Our starting design is a nanobody of 121 residues, modelled with all three of its CDR loops and part of its framework against a nuclease A inhibitor-like protein from the Terrabacteria group.

Target sequence: MTYTVQILDETTARPQPVHALSLEFETETLSVQELIRRRVYEECLEFNAGAQERFRGLVIPEGMERELGSPALRRDRRVDWETQFAKATEAFQRNGIIVLVGDRQAEALDETVTLRLGERLEVTFIRLVPLVGG

Starting binder sequence: QGQLVESGGGLVQPGGSLRLSCADAGDTSNTLLTAWYRQAPGKERELVARILYRDITQYADFVKGRFTISRDNAKSTLYLQMNSLKPEDTAMYYCARLSRDRETRRLQFYWGQGTRVTVSA

Co-folded model of the target and the binder:
């Protein structure tokens, strides 16, 4: 028996949610940290196993952002999910990423998310514009 | 929509202070953040400061320590206290609210029309 969570991504530059992936859990409850870990793990796994030209995950791997801000071609470069998870949690704690569980903003990594059977829970990751001058 | 109205801009000497206000007459119940942006002539609009959930504040590196963002939820008003002003701070200052629209459910920025700040001798 599994619970399904729909992961959506938004940016403040394009404020329209885009479906990123679907996650399945075998537990009724999980932490925000575990939710981040699972989405990051799965997106890295899919990228490393597939033929995708660009990494579309939550945070850009070190060394992939090039001129014009687009990720470089990554067919023959693997992404380390543990490194990506650390970067994602750091970004969340710095408030560079807002996480909405349904309509509720998650405020801490140890905050509990409760899943219900038959409910199509949406979790939205909103990437904020960095505060560095531009 | 003209739901946000800035005020408090003006001409000030270097080293001076100004307090900007932003009155928000809109529905603020679904707000994710509020912010001040600025735009100098010939430059892109840039983030100055923002308030997140639980009044967490963040500042751009260039203004940190000189400006203080705050809000009064009872008055639905956002403030920017600007101290030690420099000529480089000369710009049009805009307040903004990022919220999810109740009807469309879209995440949307709402902008004011701006208030001008000029710092010159």
């Amino acid at each position: 028996m599994t619970y399904t969570v729909q992961i959506l991504d938004e940016t403040t530059a394009r404020p329209q949610p885009v479906h990123a992936l679907s996650l399945e859990f075998e537990t009724e409850t999980l932490s925000v940290q575990e939710l981040i870990r699972r989405r990051v793990y799965e997106e890295c796994l899919e990228f490393n196993a597939g033929a995708q030209e660009r990494f579309r995950g939550l945070v850009i791997p070190e060394g992939m952002e090039r001129e014009l801000g687009s990720p470089a071609l990554r067919r023959d470069r693997r992404v380390d999910w543990e490194t990506q998870f650390a970067k994602a949690t750091e970004a969340f704690q710095r408030n560079g990423i807002i996480v909405l569980v349904g309509d509720r903003q998650a405020e801490a990594l140890d905050e509990t998310v409760t899943l219900r059977l038959g409910e199509r829970l949406e979790v939205t990751f909103i990437r904020l514009v960095p505060l560095v001058g531009g | 929509q003209g739901q946000l109205v800035e005020s408090g801009g003006g001409l000030v000497q270097p080293g001076g202070s100004l307090r900007l206000s932003c009155a928000d007459a809109g529905d603020t119940s679904n707000t994710l953040l509020t912010a001040w942006y600025r735009q100098a002539p010939g430059k892109e609009r840039e983030l100055v400061a923002r308030i997140l959930y639980r009044d967490i504040t963040q500042y751009a590196d260039f203004v940190k320590g000189r400006f203080t963002i705050s809000r009064d939820n009872a008055k639905s008003t956002l403030y920017l206290q600007m101290n030690s002003l420099k000529p480089e701070d000369t710009a049009m200052y805009y307040c903004a609210r990022l919220s999810r629209d109740r009807e469309t459910r879209r995440l949307q920025f709402y902008w004011g029309q701006g208030t001008r700040v000029t710092v010159s001798a």

Numbering runs sequentially along each chain, without an antibody scheme. The binder's CDR1 lies against target Ile98 and Leu128. CDR2 spans target Arg94, Asn95, Gln105, Glu107 and the loop from Leu128 to Leu131, while CDR3 reaches Glu10, Thr12, Pro15, Asp103 and Ile126. All structures here, and all verdicts on whether binding rises, falls or holds, come from computation rather than measurement. Each variant is made from and compared with the reference, the best design so far.

What is your best estimate: does Leu52→Ile in CDR2 strengthen, weaken or preserve binding?

Result: It weakens binding, by this estimate. Binder Leu52 rests against target Asn95, and with isoleucine the binder cannot be placed reliably. The two side chains are equal in size, so the trouble may be shape, since isoleucine branches closer to the backbone.

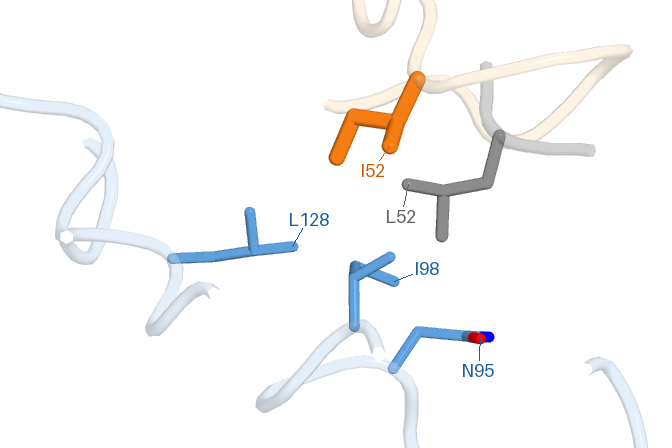
Leu52→Ile, with the old side chain in gray, the new one in orange, and target Asn95, Ile98 and Leu128 in blue. Throughout, dashed lines are the polar contacts of just the one model drawn; the description keeps to bonds found in a majority of the models.

Is binding lost with Phe109→Asp in CDR3?

Result: Yes, predicted binding declines steeply. The binder's ring lies against target Thr12, and the aspartate variant has no dependable bound structure. A short, charged side chain probably removes nonpolar cover that this reference relies on.

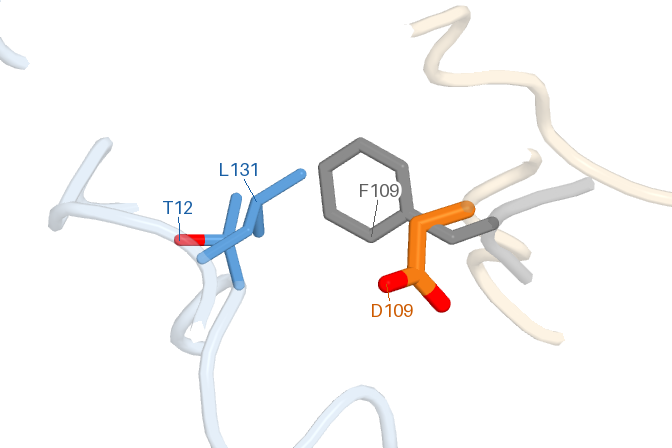
Phe109→Asp beside target Thr12 and Leu131.

Would you say Arg50→Tyr in CDR2 hurts or helps binding?

Result: It is predicted to hurt. Binder Arg50 lies along target Leu128 and Leu131 and hydrogen-bonds to the backbone of Val129. The variant's placement is uncertain, but a rigid ring plausibly cannot reproduce arginine's flexible stem and hydrogen-donating tip.

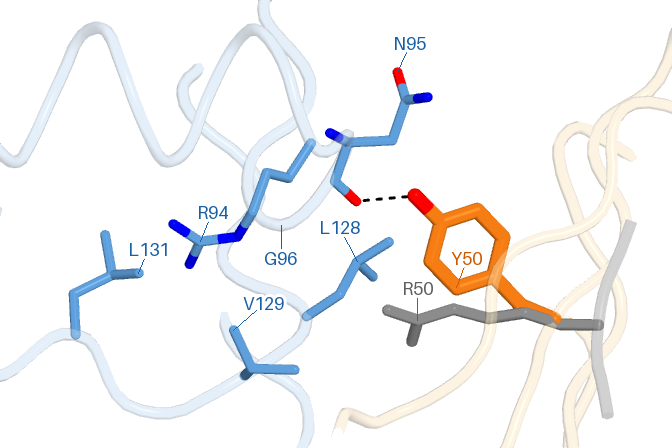
Arg50→Tyr near target Asn95, Leu128, Val129 and Leu131.

What happens to binding in the Leu33→Ile variant?

Result: It likely goes down, the prediction says. Leu33 of CDR1 touches target Leu128, and the variant yields no trustworthy arrangement. As at binder position 52, staying hydrophobic is apparently not enough, and leucine's particular shape may matter.

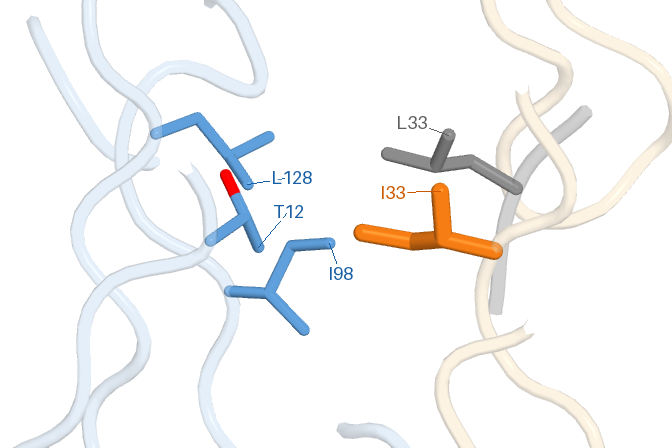
Leu33→Ile with target Thr12, Ile98 and Leu128.

Would you expect Arg50→Gly to strengthen, weaken or preserve binding?

Result: Binding weakens, by this estimate. Glycine has no side chain to meet target Leu128 and Leu131 or reach the Val129 backbone, and no clear binding position emerges. Since both a large ring and the smallest residue fare worse, arginine's own chemistry seems to count.

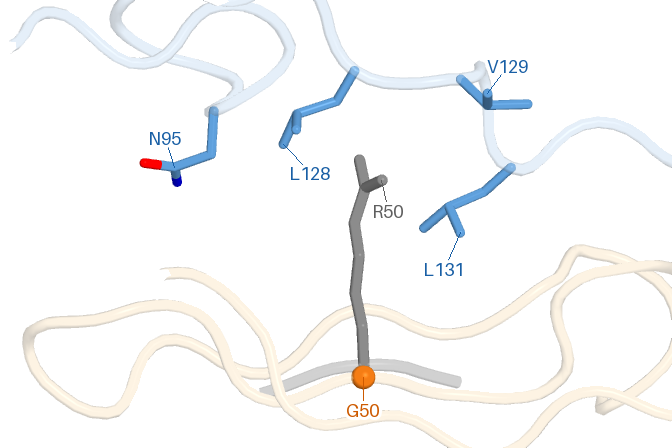
Arg50→Gly, laid onto the reference pose, with target Asn95, Leu128, Val129 and Leu131.

Does Asn30→Gly in CDR1 cost any binding?

Result: Yes, computed binding declines. Binder Asn30 has no lasting contact with the target, and the variant cannot be positioned with confidence, so contacts do not explain this. Glycine might make the loop more flexible.

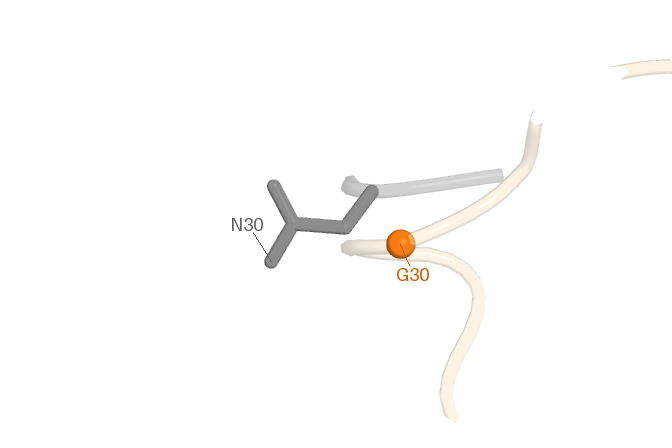
Asn30→Gly, with no target residue near enough to draw.

Can you say whether Leu32→Met in CDR1 hurts or helps?

Result: It hurts predicted binding badly. Binder Leu32 sits against Ile98 on a target strand, and the methionine variant leaves the complex unresolved. A longer, more flexible chain may fit this nonpolar spot less well than compact leucine.

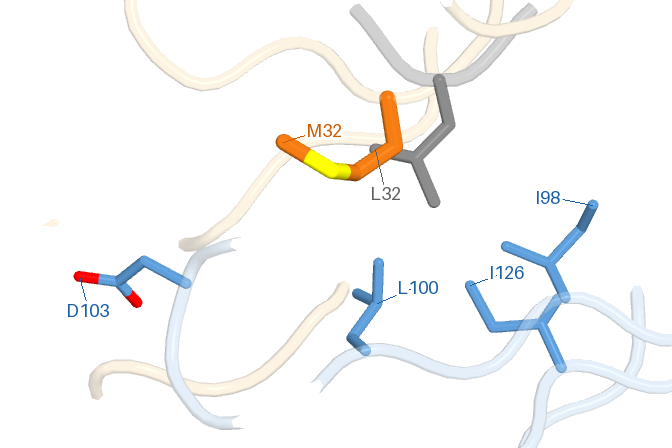
Leu32→Met among target Ile98, Leu100, Asp103 and Ile126.

What becomes of binding with Gln58→Phe in CDR2?

Result: It is predicted to stay about level. Binder Gln58 hydrogen-bonds to the backbone of target Arg94, whereas phenylalanine leans on Arg94 and Asn95, and the binder shifts. Binder Tyr37 replaces Leu47 against target Leu131. Binder Arg50 now touches target Asn95 and bonds to its backbone instead of Val129's, while binder Tyr53 loses its bond to Asn95. Gains and losses seem to cancel, and the starting design remains the reference.

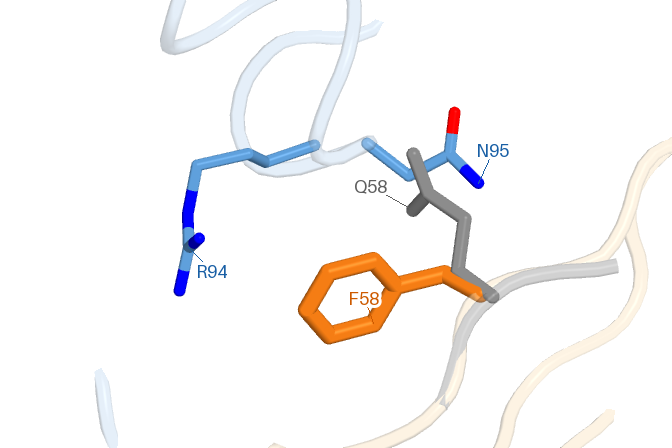
Gln58→Phe by target Arg94 and Asn95, with the old binder laid onto the new pose.

By your estimate, does Arg105→Glu in CDR3 strengthen, weaken or preserve binding?

Result: It weakens binding greatly, by this calculation. Binder Arg105 forms a salt bridge with target Asp103. The variant gives no reliable complex to inspect, but reversing the charge would be expected to turn that attraction into repulsion.

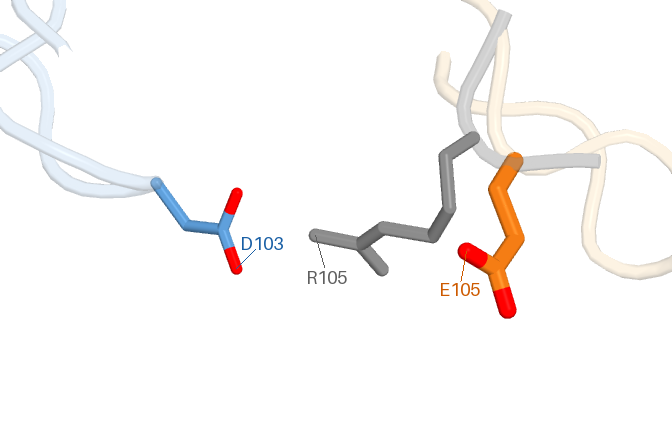
Arg105→Glu, laid onto the reference pose, beside target Asp103.

Is binding lost with Leu98→Phe in CDR3?

Result: No, a large gain is predicted, and this variant becomes the reference. Binder Leu98 only grazes target Thr12, whereas phenylalanine settles against both Thr12 and Pro15. The broad ring probably fills space that leucine leaves open, and threonine's methyl group and proline's ring suit an aromatic neighbour. Elsewhere, binder Leu52 gains contact with target Leu128, and binder Arg100 moves its salt bridge from target Glu10 to Asp103.

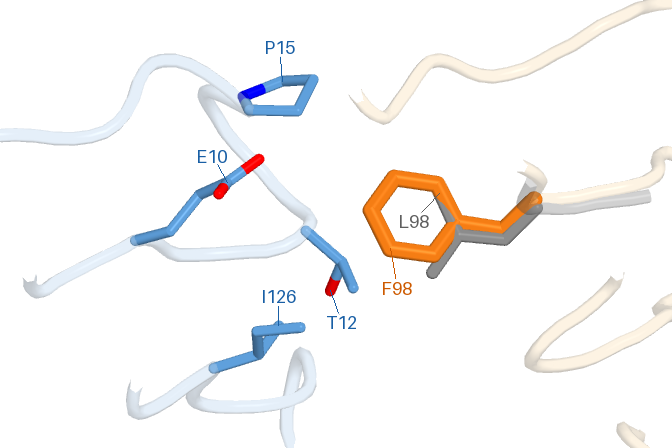
Leu98→Phe with target Glu10, Thr12, Pro15 and Ile126.

Does Tyr53→Phe in CDR2 hurt or help?

Result: Neither, according to the prediction, so the reference keeps tyrosine. Removing the hydroxyl removes the hydrogen bond to target Asn95, but the ring still lies against target Gln105 and Glu107. That suggests the bond adds little, perhaps because water serves as an equally good partner.

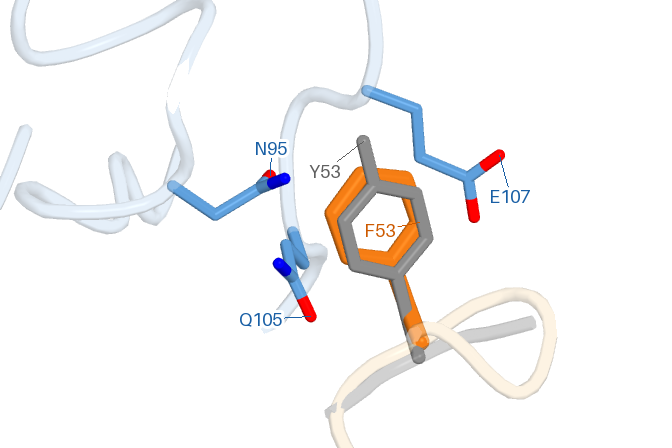
Tyr53→Phe next to target Asn95, Gln105 and Glu107.

What happens to binding in the Thr34→Met variant?

Result: It is predicted to go up, and Met34 joins Phe98 in the reference. Neither side chain at this CDR1 position keeps contact with the target, and binder Tyr53 loses its hydrogen bond to target Asn95, so the contacts leave the gain unexplained. Methionine may fill the nanobody's own interior better and steady its loops.

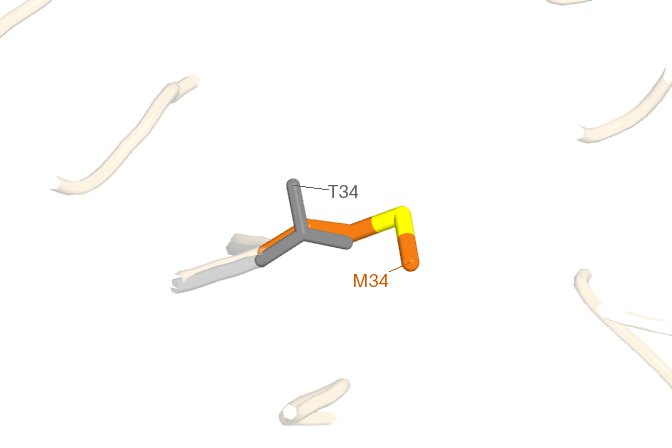
Thr34→Met, with no target residue within drawing range.

Could you estimate whether Arg100→His in CDR3 strengthens, weakens or preserves binding?

Result: It weakens binding, by this estimate. Binder Arg100 has a salt bridge with target Asp103, which histidine merely touches. Being shorter and mostly uncharged at neutral pH, histidine is probably a poorer partner for this acidic site.

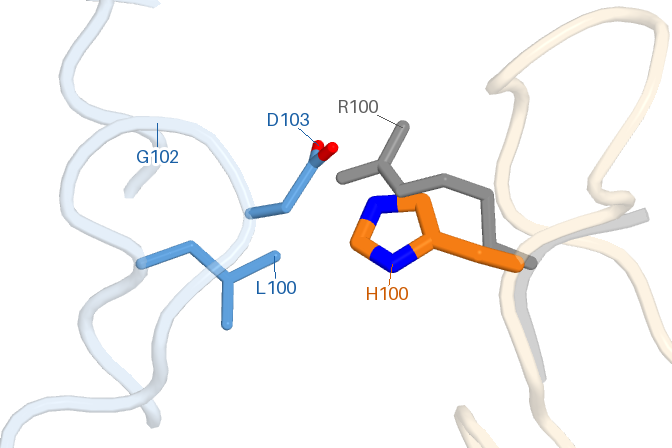
Arg100→His near target Leu100, Gly102 and Asp103.

Is binding lost when Phe109→Asp is made in the present reference?

Result: No, predicted binding is roughly preserved, and the mutation is not carried forward. The ring's contact with target Thr12 gives way to an aspartate contact with Pro15, which binder Phe98 stops touching. Binder Arg100 gains contact with target Leu100 and a hydrogen bond to the Gly102 backbone. Binder Leu107 trades its packing against target Glu10 for a hydrogen bond from its own backbone, and binder Tyr53 loses a bond to the backbone of target Glu107.

Recall how costly this same mutation is in the starting design. Phe98 may now cover target Thr12 well enough to make a second ring dispensable, although Met34 is also present and no variant separates their roles in this tolerance.

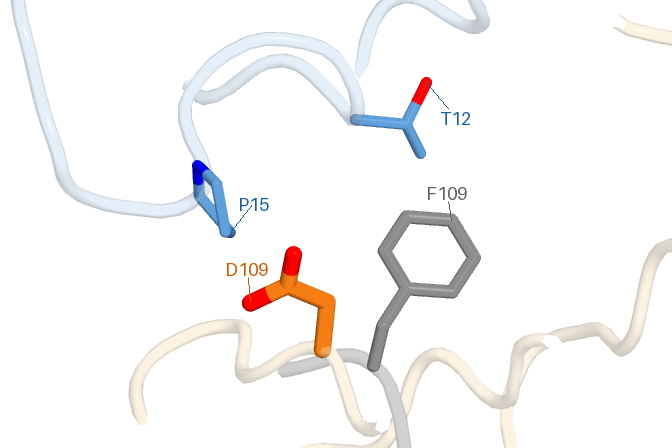
Phe109→Asp beside target Thr12 and Pro15.

Would you say Leu33→Tyr in CDR1 hurts or helps?

Result: It hurts, as modelled. Tyrosine meets target Leu128 just as leucine does, but CDR2 loses contacts: binder Arg50 with target Leu131, binder Leu52 with target Leu128, and binder Ile56 with target Asn95. The larger ring may hold the neighbouring surfaces apart, so keeping one contact can come at the expense of others.

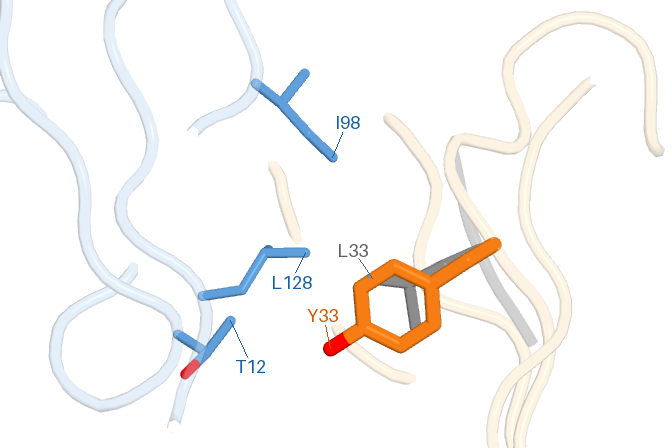
Leu33→Tyr with target Thr12, Ile98 and Leu128.

Where does binding go with Arg106→Lys in CDR3?

Result: It is expected to stay put, and the reference is unchanged. Neither side chain engages the target steadily, and both are positive, which may be why the swap matters so little. In the binder's framework, Asp61 exchanges a hydrogen bond with the backbone of target Val132 for one with that of Gly133.

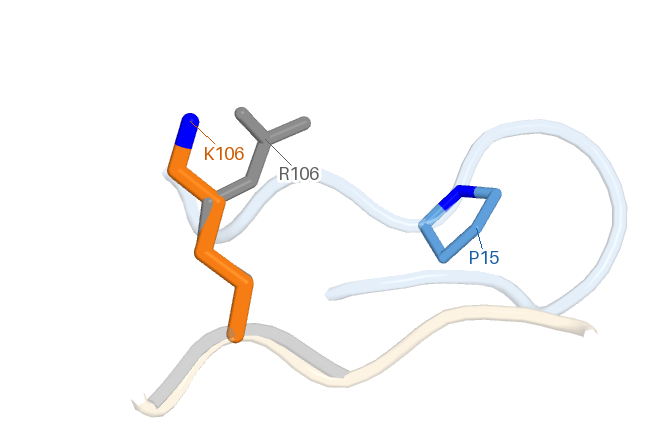
Arg106→Lys with target Pro15.

What is your estimate for Phe98→Pro: is binding strengthened, weakened or preserved?

Result: Greatly weakened, by this estimate. In the reference, binder Phe98 nestles against target Thr12, Pro15 and Ile126, and with proline no convincing complex appears. Proline lacks the aromatic ring's reach and restricts the backbone, so it may both vacate this patch and distort CDR3.

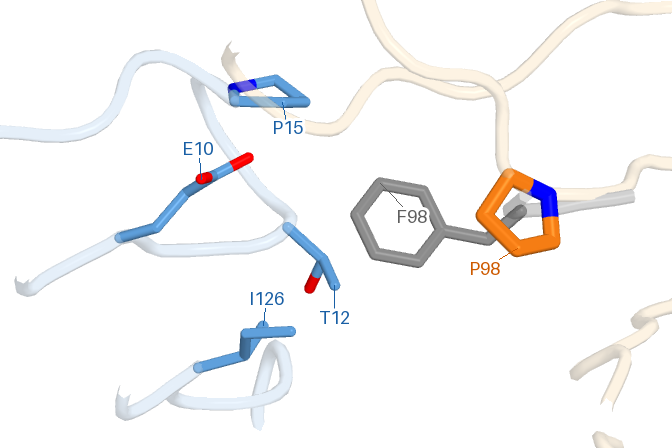
Phe98→Pro, laid onto the reference pose, with target Glu10, Thr12, Pro15 and Ile126.

The best design overall is therefore Thr34→Met/Leu98→Phe, predicted to bind far better than the start, with a confidently modelled interface.

Final binder sequence: QGQLVESGGGLVQPGGSLRLSCADAGDTSNTLLMAWYRQAPGKERELVARILYRDITQYADFVKGRFTISRDNAKSTLYLQMNSLKPEDTAMYYCARFSRDRETRRLQFYWGQGTRVTVSA

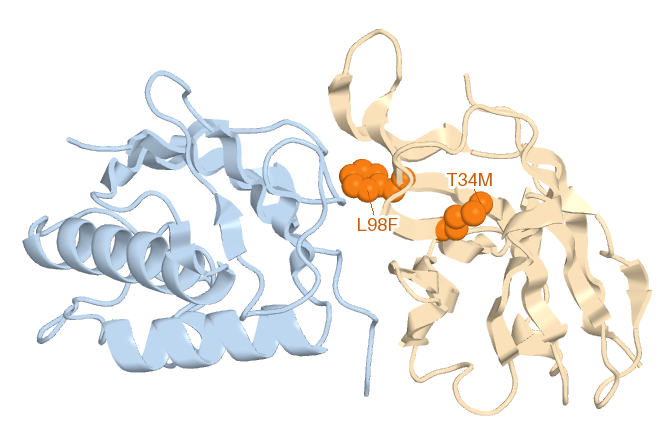
The final complex, with the target in pale blue, the binder in pale orange, and the Thr34→Met/Leu98→Phe side chains as orange spheres.

So what does this target want from a binder? The predictions favor an aromatic ring at binder position 98, covering target Thr12, Pro15 and Ile126, and arginines at binder positions 100 and 105 to pair with target Asp103. They favor leucines at binder positions 32, 33 and 52, which in the final complex meet target Leu100, Leu128 and Asn95, and they favor binder Arg50 along the target loop from Leu128 to Leu131. Methionine is preferred to threonine at binder position 34, though it makes no steady contact.

There is some latitude at binder positions 53, 58 and 106, and at 109 once Phe98 and Met34 are present. What the predictions advise against is reshaping those leucines, even conservatively, replacing Arg50, removing or reversing the positive charge facing target Asp103, and putting glycine at binder position 30 or proline at 98.